Biochemist: The target is an OB-fold nucleic acid binding protein from Naumannella halotolerans: MVTGVITRLAEKRTDHDEPWAIMEITDETGAIDVLVFPLAHARTQWNGLASGARVQVFGNVSDRPDAVPEIAAKAVSSRLPEESEGRKDA

The starting binder is a nanobody, numbered sequentially along its chain: QVQLQESGGGLVQAGESLRLSCAASGGTSSIRTMGWFRQAPGKEREFVASIRWESGTTYAMDFVKGRFTISRDNSKNTLYLQMNSLKPEDTAVYYCAAGGFSYLGPHPGVYDYWGQGTQVTVSS

Co-folded model of the target and the binder:
Amino acid sequence: MVTGVITRLAEKRTDHDEPWAIMEITDETGAIDVLVFPLAHARTQWNGLASGARVQVFGNVSDRPDAVPEIAAKAVSSRLPEESEGRKDA
Amino acid sequence: QVQLQESGGGLVQAGESLRLSCAASGGTSSIRTMGWFRQAPGKEREFVASIRWESGTTYAMDFVKGRFTISRDNSKNTLYLQMNSLKPEDTAVYYCAAGGFSYLGPHPGVYDYWGQGTQVTVSS
Repeated sequence: MVTGVITRLAEKRTDHDEPWAIMEITDETGAIDVLVFPLAHARTQWNGLASGARVQVFGNVSDRPDAVPEIAAKAVSSRLPEESEGRKDA
Repeated sequence: QVQLQESGGGLVQAGESLRLSCAASGGTSSIRTMGWFRQAPGKEREFVASIRWESGTTYAMDFVKGRFTISRDNSKNTLYLQMNSLKPEDTAVYYCAAGGFSYLGPHPGVYDYWGQGTQVTVSS
């Protein structure tokens, strides 16, 4: 699971006119591209997911041997400030 | 709009070398990744190699490692593919592709711009 801010987002279409997307998400350590193929795209609530939004991405990290990782998303959701984790006393 | 023009294809004998070039023009400041694909007759388009334009980081398929080298010349907005030790199996139309994301992988849908292709034919 990866979190960060969307710094680029592009909507795409397959040859069968199915929507999908690619985004770049960024945090203080770096950036990674996230591919949201049609099944994950259809499951995603896109309201408020635009450049500048904080997101969580659940998915598979690329197994390519070189040093440029990307994620094939299974789920993308917005991450609201101050609600990012359970709270509380322990 | 970005335009890509391949050159350098031709007919060669097995074991010989070729260097492909791809000149990019138009709105090239939006390009973050460029790569090469190929398509042999009756087969689907196949990813060969890619390079991140800014950093020069490369990715290549195992079947071409050690034989093909991708490179770029940022001052000329030109992508290269040096193909050594060519085999008849390398016969295909080679396409240059470019995209606006750092993605280096093989998925052709991420690449927004494509050249018309250049034919490479390797005889035994």

Structural biologist: Every structure and every effect on binding here comes from computation, and none from measurement.

Biochemist: Does mutating the binder's threonine 57 to lysine and tyrosine 103 to aspartate push predicted affinity up or down?

Structural biologist: Down. In the starting design, our reference, Thr57 in CDR2 grazes the target's Val68. Tyr103 in CDR3 lies against the target's Leu35 and Glu70 and makes a backbone hydrogen bond to its Asp33. The variant has no reliable docked model. An aspartate may be repelled by those acidic neighbors, but either mutation could be responsible.

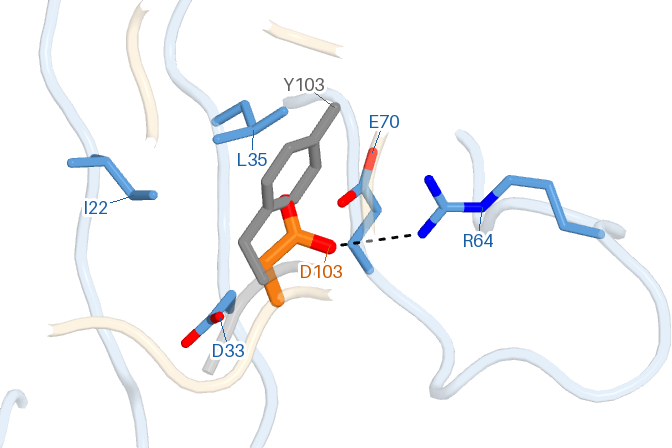
Tyrosine 103 to aspartate near the target's Asp33, Leu35 and Glu70, with the old side chain gray, the new one orange and target residues blue. Only one of the repeated predictions is pictured each time, with dashes for its possible hydrogen bonds; a bond that most other predictions lack is treated as absent in the text.

Biochemist: Describe how the threonine 57 to arginine variant is expected to bind compared with the reference.

Structural biologist: About as tightly. The longer side chain rests properly on the target's Val68, but the binder's Tyr59 loses touch with the target's Arg64, which may cancel the gain.

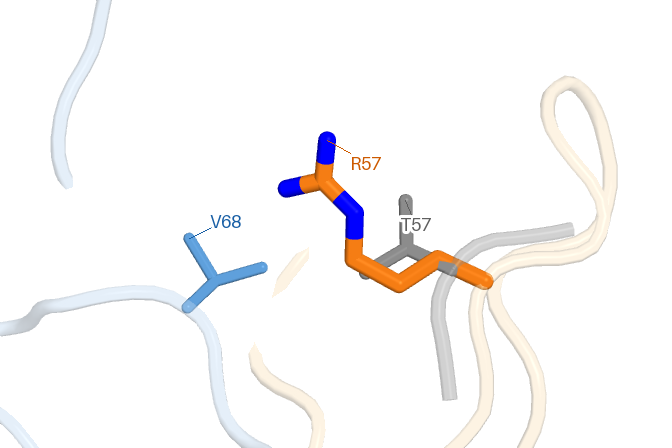
Threonine 57 to arginine, beside the target's Val68.

Biochemist: What's the predicted effect of valine 110 to leucine?

Structural biologist: Negative. Val110 in CDR3 nestles against the target's Trp20 and Ile22, and with leucine the complex cannot be modelled with confidence. Both are hydrophobic, so I suspect this spot needs valine's compact shape.

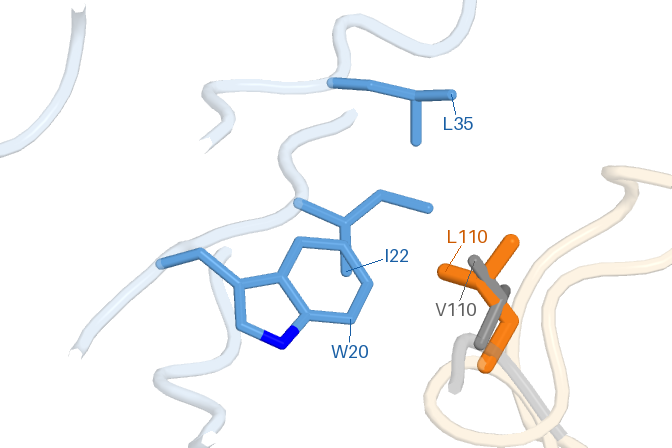
Valine 110 to leucine, near the target's Trp20, Ile22 and Leu35.

Biochemist: Is modelled binding worse or better with histidine 107 to tyrosine plus glycine 109 to proline?

Structural biologist: Neither, really. Within CDR3, tyrosine keeps the histidine's contact with the target's Phe37 and also reaches its Trp20. Gly109 only skims the target's Lys12 and Trp20, whereas proline leans on Trp20. The added contact brings no clear benefit, so the reference stands.

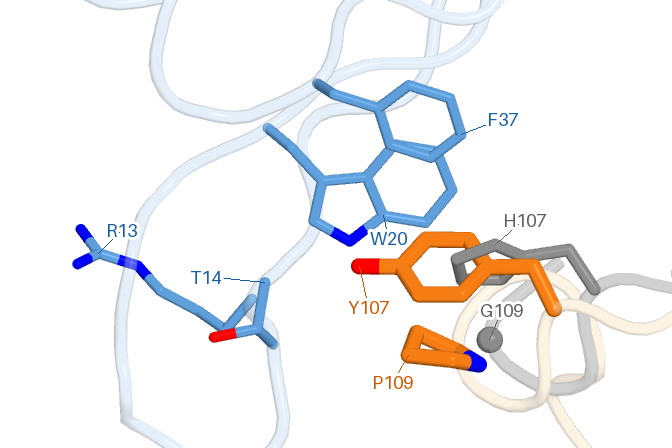
Histidine 107 to tyrosine and glycine 109 to proline, near the target's Trp20 and Phe37.

Biochemist: In what direction, if any, do phenylalanine 101 to serine and tyrosine 103 to glycine move predicted binding?

Structural biologist: Downward. Phe101 in CDR3 sits among the target's Arg8, Leu9, Ala10, Ile22, Met23 and Asp33, with Tyr103 close by on the same strands. Without both rings, no dependable pose emerges. Too much buried surface is probably lost, though this step cannot divide the blame.

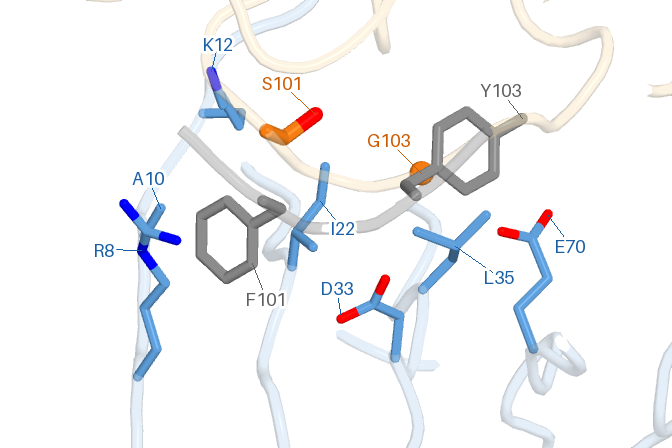
Phenylalanine 101 to serine and tyrosine 103 to glycine, near the target's Ala10, Ile22, Asp33 and Leu35.

Biochemist: Is tyrosine 103 to serine likely to hurt the interaction?

Structural biologist: No, it is predicted to stay about the same. Serine gives up the target's Leu35, but keeps the backbone bond to its Asp33, tucks against that residue and hydrogen-bonds to its Glu70. The binder's Val110 also slips off the target's Trp20. The ring at 103 seems dispensable when a polar contact replaces it.

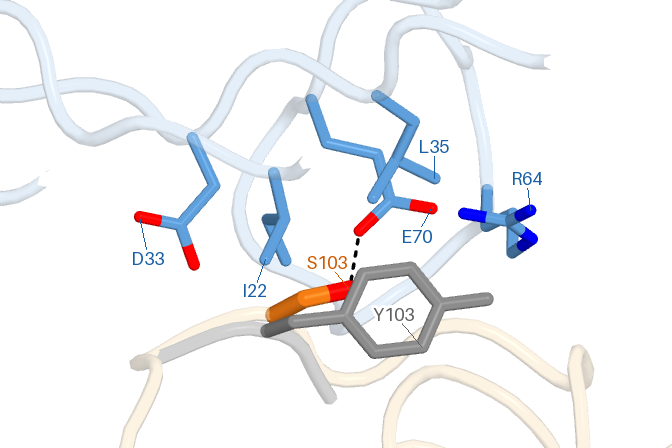
Tyrosine 103 to serine, near the target's Asp33, Leu35 and Glu70.

Biochemist: Does histidine 107 to phenylalanine raise or lower computed affinity?

Structural biologist: Neither, it seems. Phenylalanine touches the target's Trp20 as well as its Phe37, while the binder's Phe101 lets go of the target's Leu9. This aromatic patch apparently accepts different rings equally well.

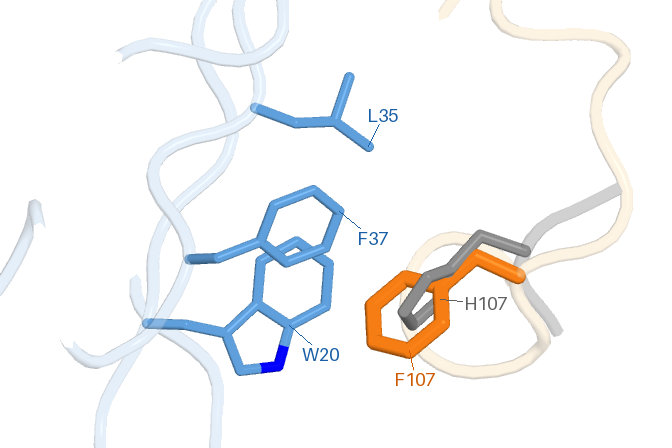
Histidine 107 to phenylalanine, near the target's Trp20 and Phe37.

Biochemist: How does the phenylalanine 101 to tyrosine variant compare with the reference?

Structural biologist: It is predicted to bind more weakly. The snug fit of Phe101 around the target's Ala10, Ile22 and Met23 gives way to an uncertain pose. Only a hydroxyl is added, so I infer that the site lacks either room or a hydrogen-bonding partner for it.

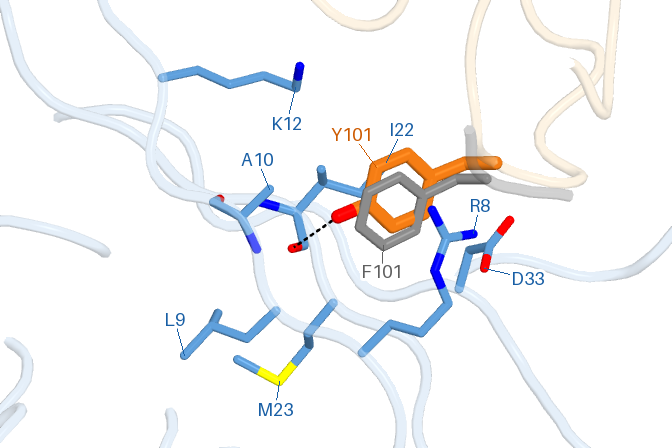
Phenylalanine 101 to tyrosine, among the target's Arg8, Ala10, Ile22 and Met23.

Biochemist: What's the modelled effect of leucine 104 to histidine?

Structural biologist: Neutral. Leu104 in CDR3 rests on Val68 in a target loop. Histidine instead lies against the target's Ala67 and hydrogen-bonds to the Val68 backbone, and the binder's Gly109 gains a backbone bond to the target's Lys12. Trading hydrophobic for polar contact seems to come out even here.

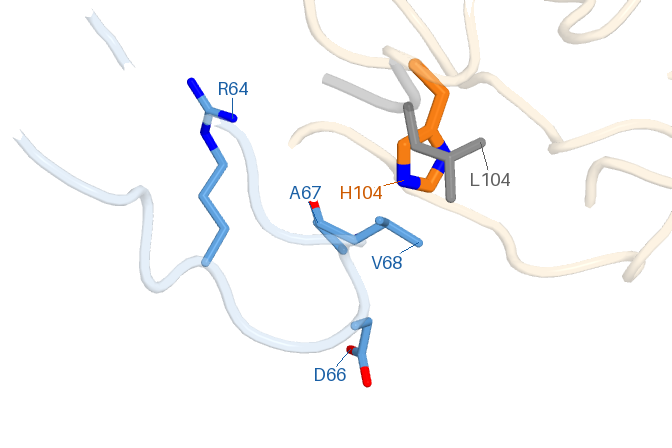
Leucine 104 to histidine, beside the target's Ala67 and Val68.

Biochemist: Is predicted binding better or worse with threonine 58 to tyrosine?

Structural biologist: Essentially unchanged. Either side chain at this CDR2 position only brushes the target's Asp66, so the ring has little to work with. The bond from the binder's Gly109 to the target's Lys12 appears again, without evident benefit.

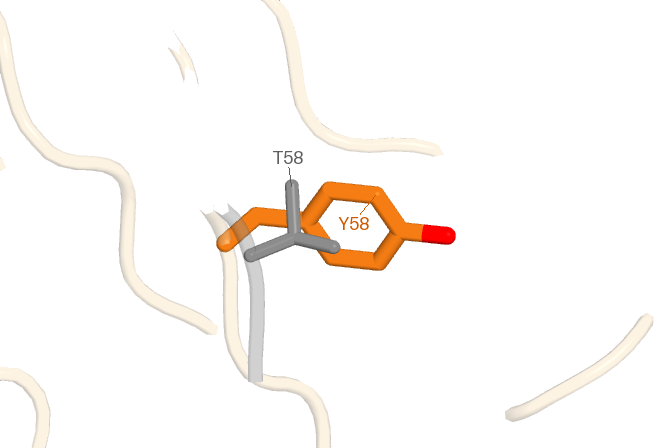
Threonine 58 to tyrosine, with no target residue near enough to be drawn.

Biochemist: Which way, if at all, do threonine 57 to arginine and leucine 104 to glutamine move expected binding?

Structural biologist: Sharply upward, and this becomes the reference. Where threonine hardly reached the target's Val68, Arg57 lies along its Asp66 and Ala67 and hydrogen-bonds to the Asp66 backbone. Gln104 swaps leucine's hydrophobic contact for a bond to the target's Val68 backbone and a contact with Ala67. Elsewhere, the binder's Gly109 bonds to the target's Lys12, and Phe101 leaves the target's Leu9.

Arginine alone was neutral, as was a histidine at 104 making similar contacts. Gripping the loop's exposed backbone from both CDRs may be what counts, but glutamine's own share is not isolated.

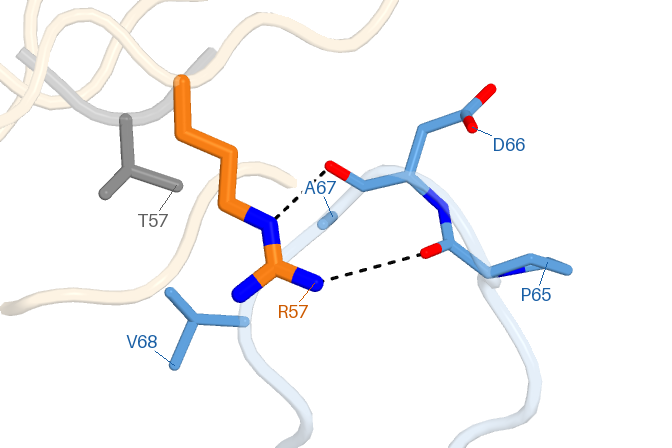
Threonine 57 to arginine, along the target's loop from Pro65 to Val68.

Biochemist: Is histidine 107 to tyrosine likely to harm binding on this background?

Structural biologist: No, the prediction hardly moves. Tyrosine meets the target's Phe37 just as histidine does and adds nothing new, so histidine stays.

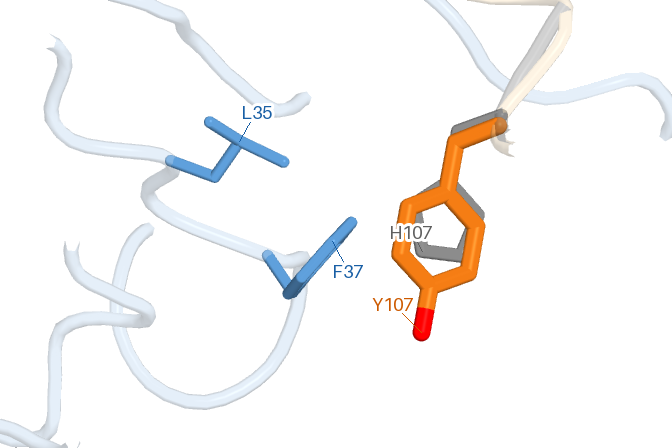
Histidine 107 to tyrosine, near the target's Leu35 and Phe37.

Biochemist: Do glycine 100 to isoleucine and glycine 109 to phenylalanine send predicted affinity up or down?

Structural biologist: Down. Gly100 in CDR3 is only just in touch with the target's Arg8, and isoleucine makes a backbone bond to it. Phe109 spreads over the target's Thr14, Trp20 and Phe37 but loses glycine's bond to Lys12, and the binder's Val110 comes off the target's Ile22. The added bulk may unseat the loop, though I cannot pin that on one mutation.

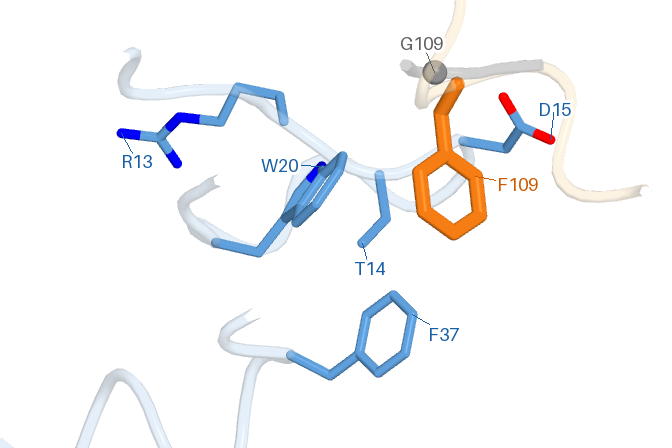
Glycine 109 to phenylalanine, near the target's Thr14, Trp20 and Phe37.

Biochemist: Describe the variant with glutamine 104 to phenylalanine and glycine 105 to aspartate against the reference.

Structural biologist: Its predicted binding is far weaker, with no trustworthy pose. Phenylalanine's side chain cannot reproduce glutamine's bond to the target's Val68 backbone. Gly105 sits at the edge of the target's Arg64, where aspartate might look attractive, but the CDR3 turn may need glycine's flexibility. Either change could do the damage.

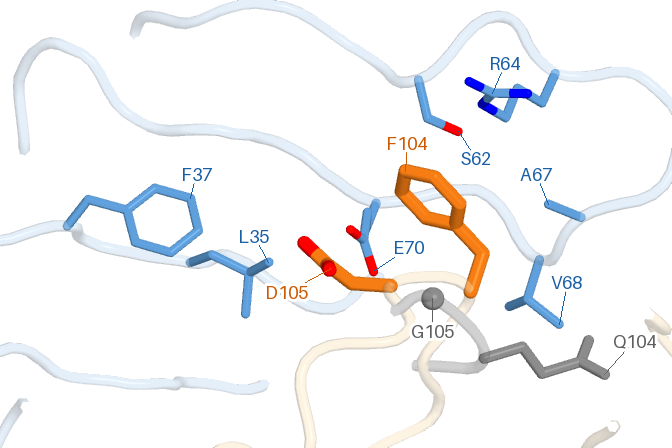
Glutamine 104 to phenylalanine and glycine 105 to aspartate, near the target's Arg64, Ala67 and Val68.

Biochemist: And the computed effect of serine 102 to glycine with aspartate 112 to glutamine?

Structural biologist: Strongly negative. Both are in CDR3. Glycine keeps serine's backbone bond to the target's Asp33, but Asp112 loses its salt bridge to the target's Lys12, and glutamine merely grazes that lysine and Ala10. The missing charge pair is the obvious suspect, although glycine could also loosen the loop.

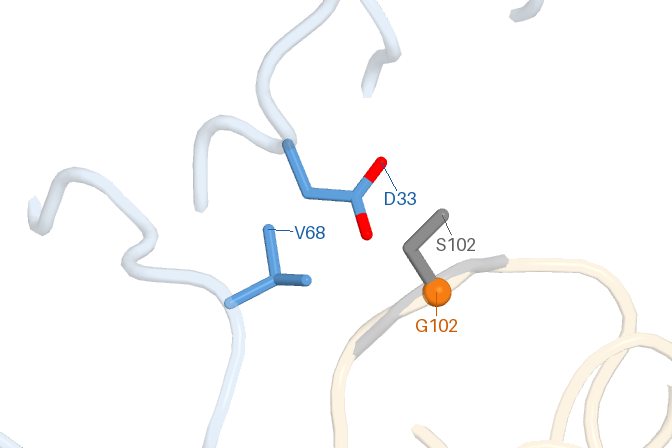
Serine 102 to glycine, near the target's Asp33 and Val68.

Biochemist: Is modelled binding worse or better with serine 102 to arginine?

Structural biologist: Better, making this the new reference. Arginine retains the backbone bond to the target's Asp33 and lays its long side chain against Ala31 and Asp33. The binder's Arg57 also gains a bond to the target's Ala67 backbone. Positive charge plausibly suits this acidic area, though no new salt bridge appears.

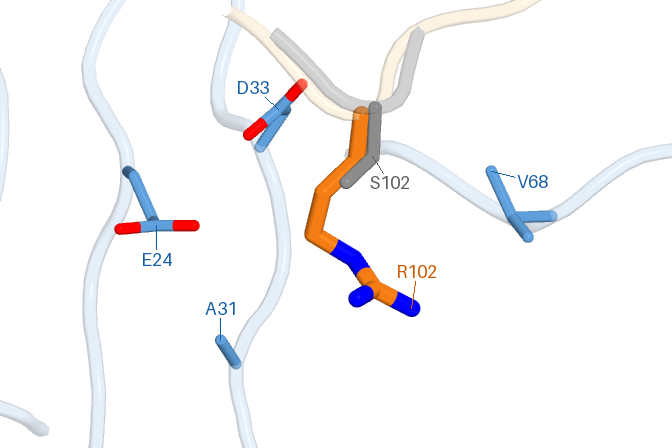
Serine 102 to arginine, near the target's Glu24, Ala31 and Asp33.

Biochemist: In what direction, if any, does glycine 109 to proline shift predicted binding?

Structural biologist: Steeply downward. Gly109 makes a backbone bond to the target's Lys12 in this reference, and the proline variant cannot be placed reliably. Proline has no amide hydrogen and restricts the backbone. It was tolerated earlier, alongside Tyr107 and before that bond formed, so its cost probably depends on how the loop is seated.

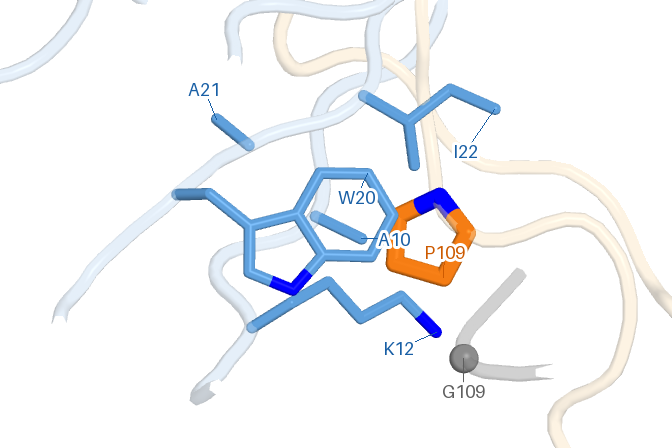
Glycine 109 to proline, laid onto the earlier design's pose near the target's Lys12 and Trp20.

Biochemist: Is glycine 100 to leucine likely to hurt the interaction?

Structural biologist: No, it is expected to stay much the same. Leucine turns a glancing contact with the target's Arg8 into a backbone hydrogen bond, while the binder's Val110 loses the target's Ile22, perhaps an even trade. Glycine stays.

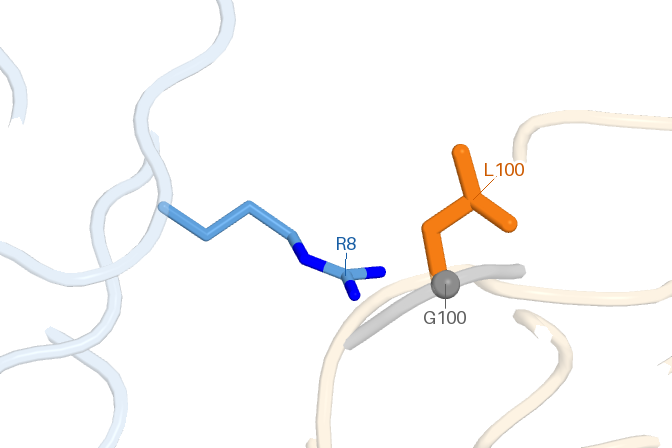
Glycine 100 to leucine, beside the target's Arg8.

Biochemist: Which design comes out best overall?

Structural biologist: The one carrying threonine 57 to arginine, serine 102 to arginine and leucine 104 to glutamine. It has a confidently modelled interface and far better predicted binding than the start: QVQLQESGGGLVQAGESLRLSCAASGGTSSIRTMGWFRQAPGKEREFVASIRWESGRTYAMDFVKGRFTISRDNSKNTLYLQMNSLKPEDTAVYYCAAGGFRYQGPHPGVYDYWGQGTQVTVSS

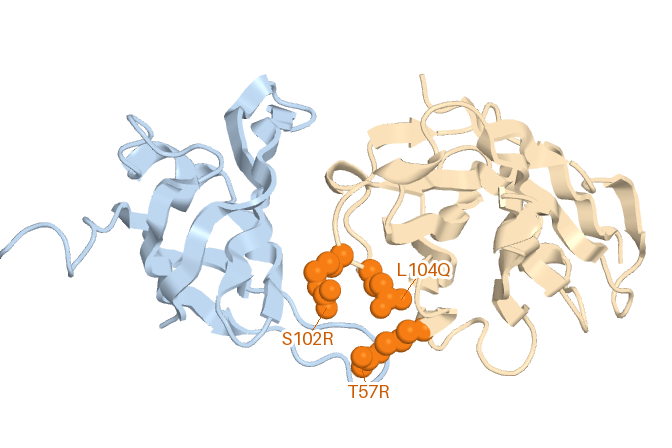
The final complex, with the target pale blue, the binder pale orange and side chains that differ from the start as orange spheres.

Biochemist: What does this target want from a binder?

Structural biologist: On the target's strands, the predictions favor closely fitted hydrophobic side chains: phenylalanine at binder position 101 around Ala10 and Ile22, and valine at 110 against Trp20 and Ile22. Binder residues 102 and 103 hold the target's Asp33 through backbone bonds, with arginine preferred at 102 and tyrosine or serine accepted at 103. The target's loop from Pro65 to Val68 suits long hydrogen-bond donors, here Arg57 and Gln104 together.

Salt bridges join the binder's Asp112, Arg32 and Lys65 to the target's Lys12, Glu24 and Asp66, respectively, though the latter two are untested. Binder position 107 takes various aromatic rings, and bulk at 58 or 100 brings no gain. The predictions argue against enlarging 101 or 110, and against proline at 109 once that backbone engages the target's Lys12. Less certainly, since these changes come in pairs, avoid acid at 103 or 105, phenylalanine at 104 or 109, and loss of the charge at 112.